Interviewer: The target is a DUF3237 domain-containing protein from Rhodococcus: MQNLWIARDVRPVVCYNGAMSHTSTESIPSLRHVLSVDFDTERTASPGHPEGNRYLLTATGGRFRGEGPDGFFDGVVNSASDWVTQHPDGSMSLDVRAQLQTSDGTVILMTYDGVSADGQVHTAPRFSAPSESAFAWMNRLVCISVGTVRNGGVSYTVYTLA

The starting design is a 75-residue minibinder: SLQDDFDFFMRWADRYADRMGLDLDDPEARRLVQRIDDAGNAFVRSPEPTAAQVDEIRALLYRLNDAYKAWKRRR

Where do they meet?

Designer: Mainly along the target's strands, where the binder's first and third helices gather around Phe72 and the charged Arg65, Glu67 and Asp74. Target loop residues such as Trp5 and Arg11 add further contacts. Every structure and outcome here is computed, so binding is predicted rather than measured.

Interviewer: Binder Arg58, in helix 3, forms a salt bridge with target Asp74 but sits near the like-charged target Arg63. Tighter or looser binding after Arg58 to Gln?

Designer: Much looser, by prediction. Gln58 hardly reaches either residue, the pose shifts, and binder Tyr62 loses its hydrogen bond to the Asp74 backbone. The salt bridge probably outweighs the nearby repulsion.

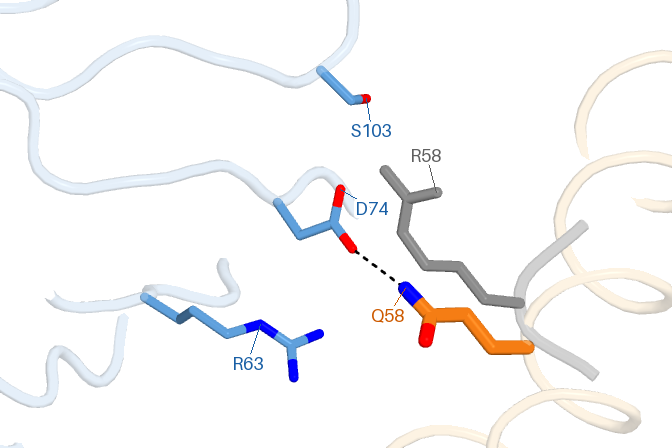
Arg58 to Gln near target Arg63, Asp74 and Ser103, with the old side chain gray, the new one orange and target residues blue. Dashes in these pictures mark polar contacts in a single prediction; the text counts only contacts that most of the models share.

Interviewer: In helix 1, Phe8 lies against target Arg65, Gly66, Glu67 and Phe72, while binder Arg11 pairs with Glu67. Would Phe8 to Gln with Arg11 to Met help or hurt?

Designer: Hurt badly, the model says. Gln8 hydrogen-bonds to target Ser36 and Arg65, and Met11 only grazes target Trp5. Ring packing and a salt bridge vanish together, so either loss could be responsible.

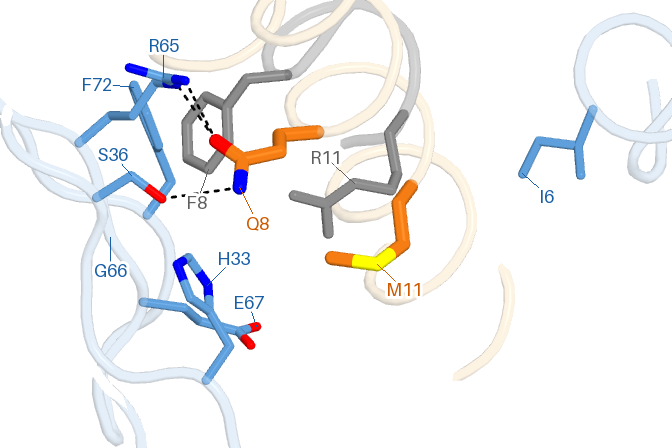
Phe8 to Gln and Arg11 to Met, with target residues including Ser36, Arg65, Glu67 and Phe72.

Interviewer: Phe8 shares target Phe72 with Leu61 of binder helix 3. Does Phe8 to Asp with Leu61 to Phe make the association less stable?

Designer: Yes, predicted stability falls sharply, and no reliable pose emerges. A carboxylate may suit that packing site poorly, or the larger residue at 61 may crowd it.

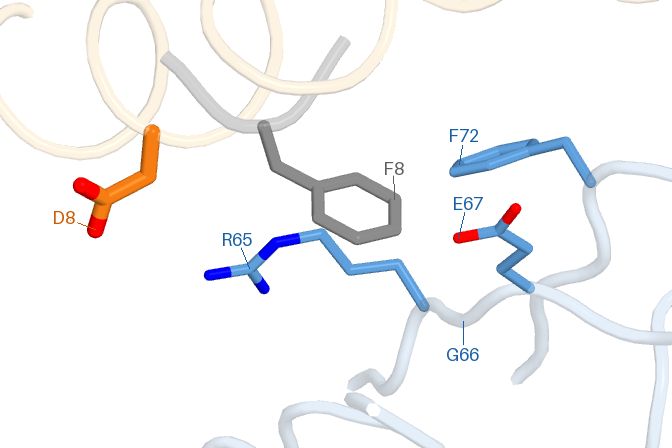
Phe8 to Asp beside target Arg65, Gly66, Glu67 and Phe72.

Interviewer: Two helix 1 aspartates make salt bridges, Asp5 with target Arg65 and Asp18 with target Arg11. Tighter or looser after Asp5 to Asn and Asp18 to Trp?

Designer: Looser, in the prediction. Asn5 still hydrogen-bonds to Arg65, but Trp18 finds no lasting partner. Giving up charge pairing is a plausible cause, though the swaps can't be separated.

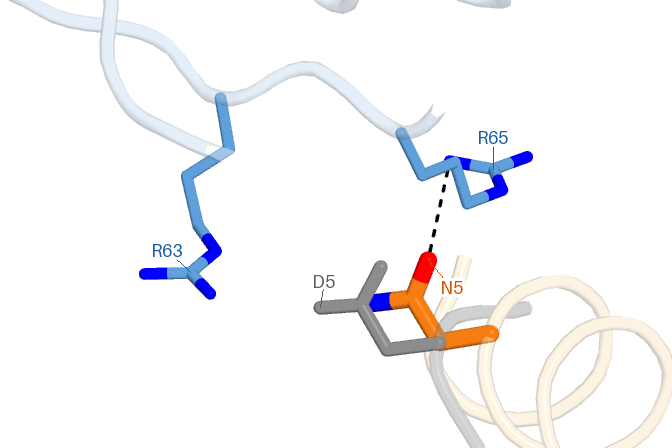
Asp5 to Asn near target Arg63 and Arg65.

Interviewer: Take Asp18, that partner of target Arg11, and Ile36 in helix 2, which has no steady contact. Would Asp18 to Arg with Ile36 to Glu help or hurt?

Designer: It is predicted to hurt greatly. Arg18 only brushes target Arg8, Glu36 only brushes target Trp5, and the shifted binder loses its Arg15 bridge to target Glu67. A positive charge may be unwelcome beside those target arginines, or Glu36 may disturb the binder's fold.

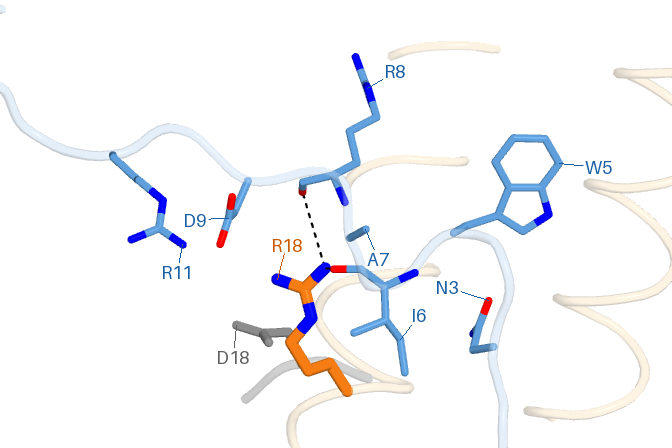
Asp18 to Arg near target Trp5, Arg8, Asp9 and Arg11.

Interviewer: Neither Gln34 in helix 2 nor Glu48 in a binder loop steadily touches the target. Does Gln34 to Asp with Glu48 to Asp make the association less stable?

Designer: No, the computed association becomes more stable, and this mutant becomes the running best. Neither aspartate makes a steady contact, so the interface doesn't explain the gain.

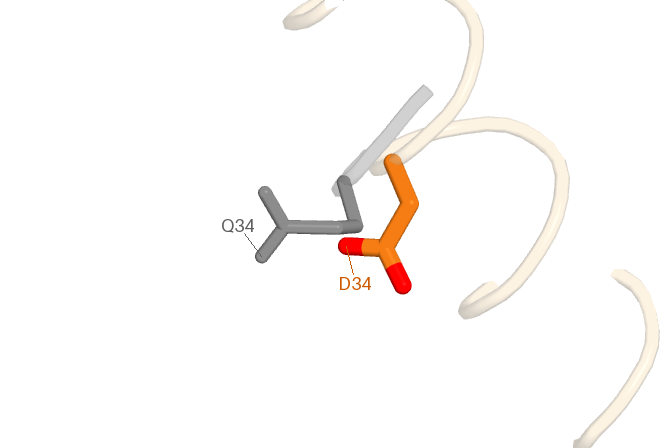
Gln34 to Asp, with no target residue close enough to draw.

Interviewer: Phe9 in helix 1 rests on target Phe72. Tighter or looser after Phe9 to Tyr?

Designer: Neither, really, as modelled. Tyr9 keeps the packing and adds a hydrogen bond to target Asp74, which may only repay the cost of taking those groups out of water. Phe9 stays.

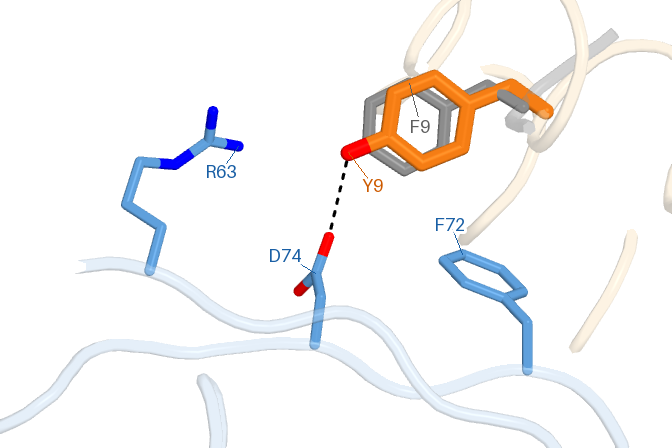
Phe9 to Tyr near target Arg63, Phe72 and Asp74.

Interviewer: Loop residue Leu24 has no steady contact, and helix 3's Asn65 now only skims target Asp70, Gly71 and Phe72. Would Leu24 to Gly with Asn65 to Gln help or hurt?

Designer: Help, by prediction, and both enter the running best. Gln65 lies against Phe72 and hydrogen-bonds to its backbone. The pose shifts, bringing binder Ser1 to target Asp38 and binder Asp4 to target Arg65. Glutamine's extra reach is an appealing explanation, but Gly24 could contribute without touching the target.

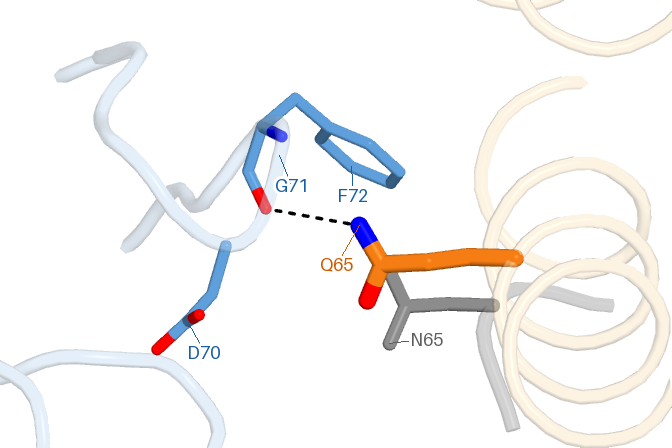
Asn65 to Gln beside target Asp70, Gly71 and Phe72.

Interviewer: Gln65 now holds target Phe72, while Ala13 in helix 1 has no regular partner. Does Ala13 to Lys with Gln65 back to Asn make the association less stable?

Designer: Yes, far less stable in the model. Asn65 again barely reaches, Lys13 finds no partner, and the binder's Ser1 and Asp4 contacts disappear. That fits a need for the longer amide, although the lysine may share the blame.

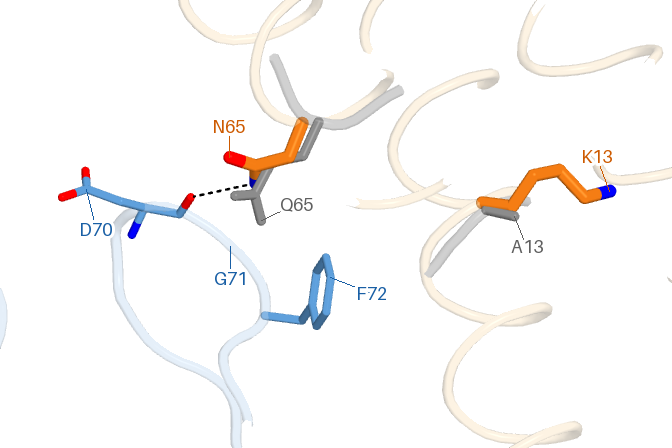
Gln65 to Asn and Ala13 to Lys, with target Asp70, Gly71 and Phe72.

Interviewer: Asp4 in helix 1 pairs with target Arg65, and Gly40 in helix 2 grazes target Trp5. Tighter or looser after Asp4 to Glu and Gly40 to Phe?

Designer: Predicted binding hardly changes, so neither is kept. Glu4 retains the bridge but approaches the like-charged target Asp38. Phe40 leans on target Arg8, while binder Ser1 loses its hydrogen bond. Gains and losses may cancel.

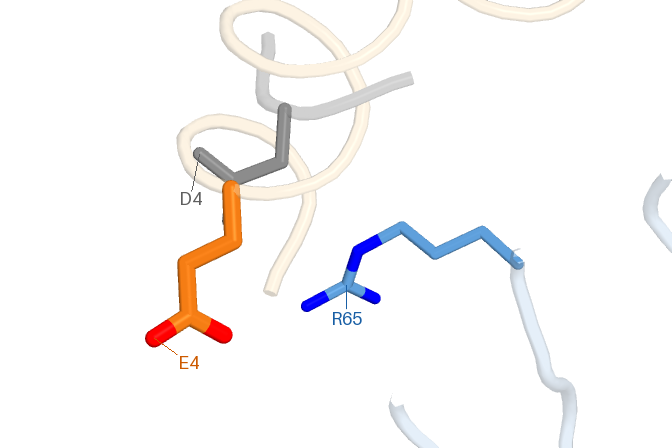
Asp4 to Glu beside target Arg65.

Interviewer: In helix 3, Tyr62 packs against target Phe72 and Asp74 and hydrogen-bonds to Asp74 and Ser103. Gln65 bonds to the Phe72 backbone. Would Tyr62 to Val with Gln65 to Ile help or hurt?

Designer: Hurt severely, the prediction says. Val62 scarcely reaches Phe72, and Ile65 only packs against it. Neither side chain can hydrogen-bond, which suggests that a greasy surface alone isn't enough here.

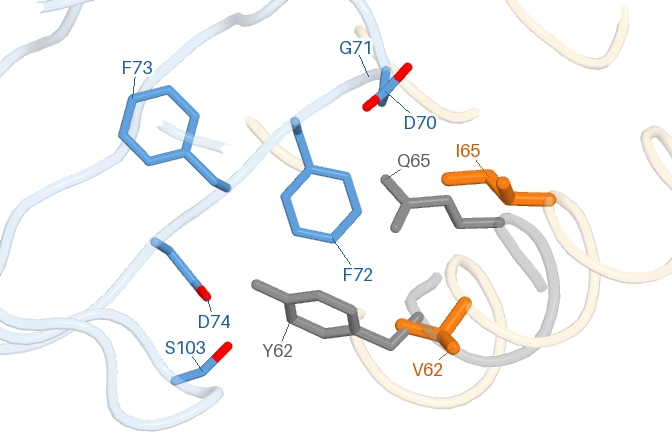
Tyr62 to Val and Gln65 to Ile, with target residues including Phe72, Asp74 and Ser103.

Interviewer: In helix 1, Asp14 brushes target Trp5 and Arg15 pairs with target Glu67. Does Asp14 to Glu with Arg15 to Lys make the association less stable?

Designer: No, computed stability is about the same, and the running best stands. Glu14 has no steady contact, and Lys15 keeps the salt bridge, so either positive residue seems to serve.

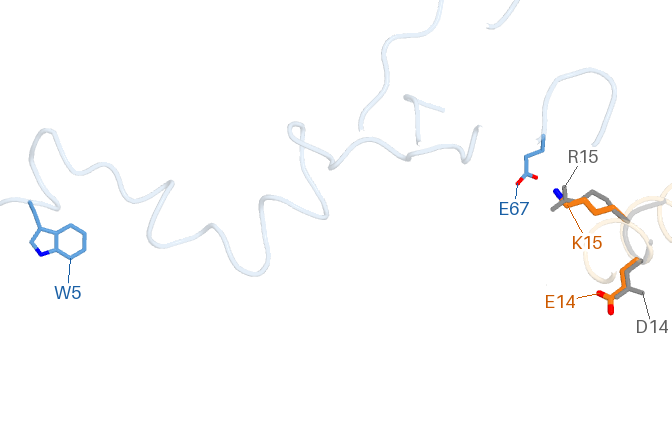
Asp14 to Glu and Arg15 to Lys near target Trp5 and Glu67.

Interviewer: With Asp14 still just brushing target Trp5, tighter or looser after Asp14 to Met?

Designer: Neither, by the model's estimate, so it isn't kept. Met14 settles against target Trp5 and Arg8, but the pose shifts and binder Asp4 loses target Arg65, perhaps offsetting the new packing.

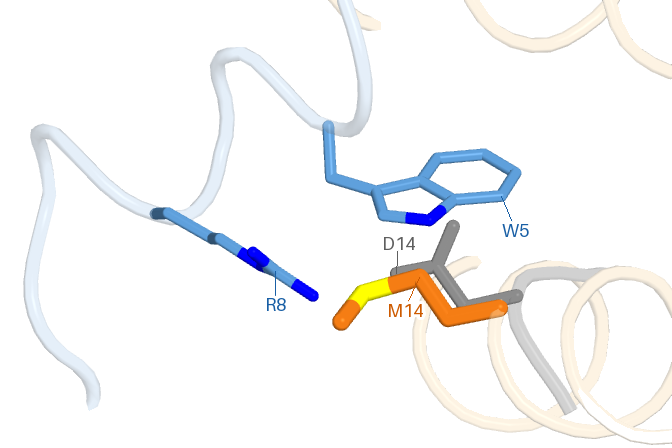
Asp14 to Met beside target Trp5 and Arg8.

Interviewer: Phe8 currently covers target Arg65, Gly66 and Phe72. Would Phe8 to Tyr help or hurt?

Designer: Hurt a great deal, as predicted. Tyr8 keeps those neighbours and hydrogen-bonds to the Gly66 backbone, but the binder shifts, and its Arg11 and Trp12 lose their polar links to target Glu67. Accommodating the hydroxyl apparently disrupts more than its bond is worth.

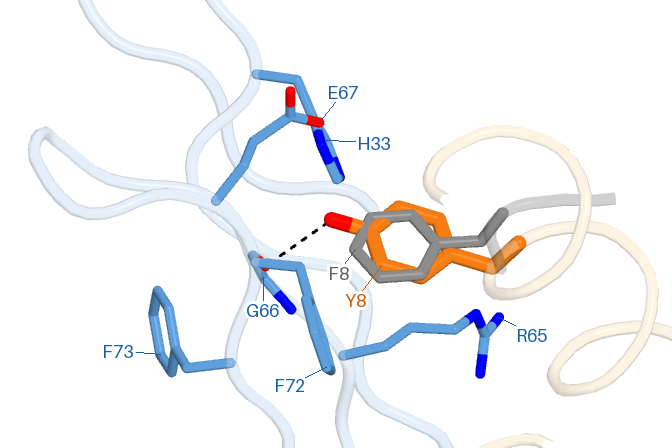
Phe8 to Tyr among target residues including Arg65, Gly66, Glu67 and Phe72.

Interviewer: Asp5 pairs with target Arg65 near the like-charged Asp38, and Arg58 pairs with target Asp74. Does Asp5 to Asn with Arg58 to Tyr make the association less stable?

Designer: Yes, the modelled association is much weaker. Asn5 and Tyr58 hydrogen-bond to the same partners, but the pose moves and binder Asp4 loses its bridge too. As in earlier mutants at these positions, neutral groups seem poor substitutes for charges.

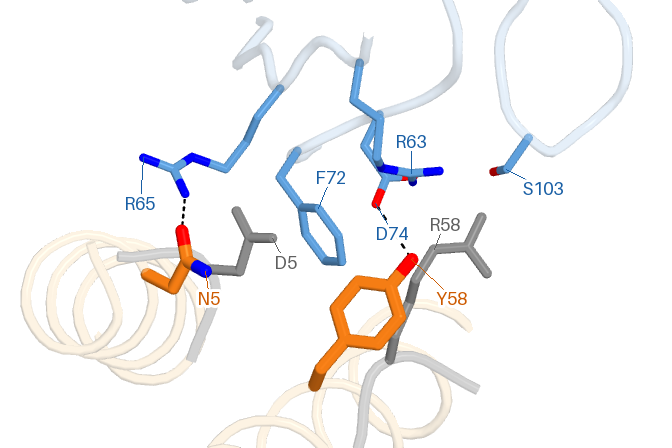
Arg58 to Tyr and Asp5 to Asn, with target residues including Arg63, Arg65 and Asp74.

Interviewer: Ala13 in helix 1 still has no steady contact. Tighter or looser after Ala13 to Met?

Designer: Tighter, by prediction, making this the running best. Met13 lies against target Arg8, and binder Lys69 gains packing on target Asp70. Methionine probably reaches a surface that alanine can't, without bringing a positive charge toward the arginine as lysine would.

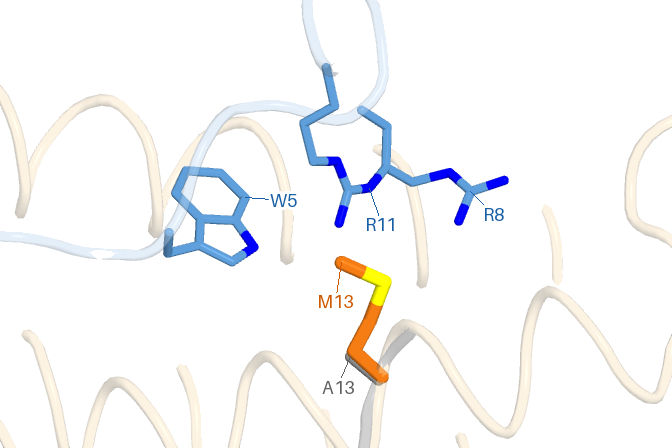
Ala13 to Met near target Trp5, Arg8 and Arg11, with the old binder laid onto the new pose.

Interviewer: In helix 1, Phe9 now touches target Phe72 and Asp74, and Ala17 grazes target Arg8. Would Phe9 to His with Ala17 to Glu help or hurt?

Designer: The model says it hurts considerably. Neither new residue holds a contact, and binder Ser1 and Asp4 lose theirs. Since tyrosine is tolerated at 9, histidine may be too small or polar, though Glu17 could also matter.

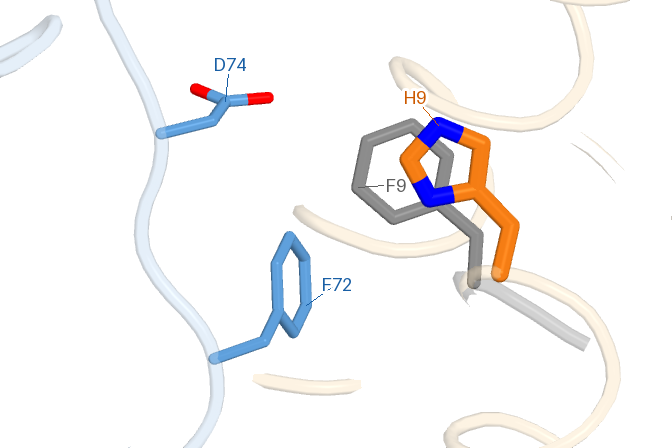
Phe9 to His beside target Phe72 and Asp74.

Interviewer: Asn41 in helix 2 lightly touches target Trp5 and Ala7. Does Asn41 to Ser make the association less stable?

Designer: No, predicted stability is much the same, and Asn41 stays. Ser41 has no steady contact, suggesting those light touches contribute little.

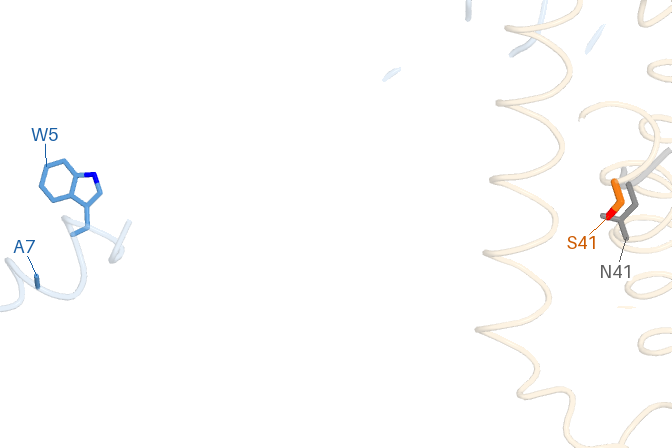
Asn41 to Ser near target Trp5 and Ala7.

Interviewer: In the running best, Asp14 now forms salt bridges with target Arg8 and Arg11. Tighter or looser after Asp14 to Glu alone?

Designer: Neither, really, in the prediction, so Asp14 remains. Glu14 holds neither bridge, which suggests these loop pairings matter less than those on the strands.

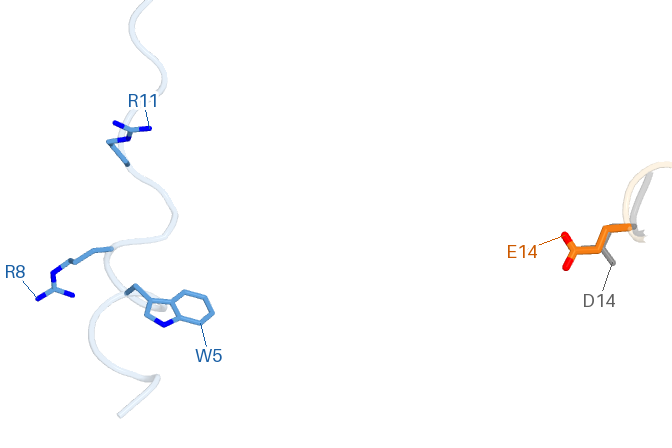
Asp14 to Glu near target Trp5, Arg8 and Arg11.

Interviewer: Which design comes out best overall?

Designer: The one carrying Ala13 to Met, Leu24 to Gly, Gln34 to Asp, Glu48 to Asp and Asn65 to Gln. It is predicted to bind far better than the start, with a confidently modelled interface.

Its sequence is: SLQDDFDFFMRWMDRYADRMGLDGDDPEARRLVDRIDDAGNAFVRSPDPTAAQVDEIRALLYRLQDAYKAWKRRR

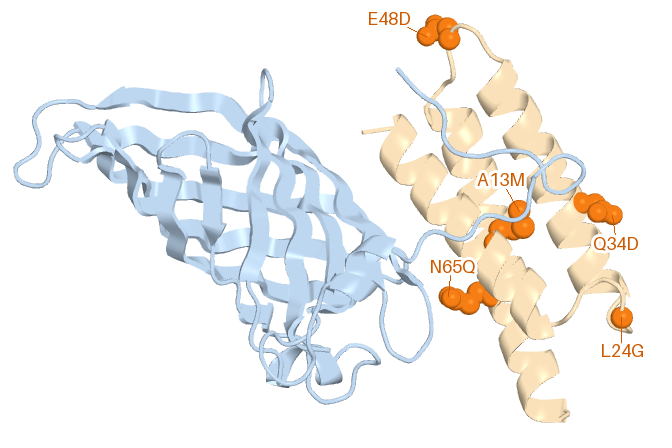
The final complex, with the target pale blue, the binder pale orange and side chains that differ from the start as orange spheres.

Interviewer: What does this target want from a binder?

Designer: The predictions favor a hydrophobic, largely aromatic cluster around target Phe72: binder Phe8, Phe or Tyr at 9, Trp12, Tyr16, Leu61 and Tyr62. They favor hydrogen bonds to the target backbone from Tyr62 and Gln65, and Met13 against target Arg8. Around that cluster they favor matched charges: acids at binder 4 and 5 for target Arg65, Arg or Lys at 15 for target Glu67, and Arg58 for target Asp74. Binder positions 14 and 41 look forgiving.

The clearest things to avoid are replacing Phe8, even with tyrosine, and neutralizing Arg58. Evidence from paired swaps also argues against shortening 62 or 65, putting histidine at 9, or removing the acids at 5 and 18. An added hydrogen bond is no guarantee of better predicted binding, especially if it displaces existing contacts.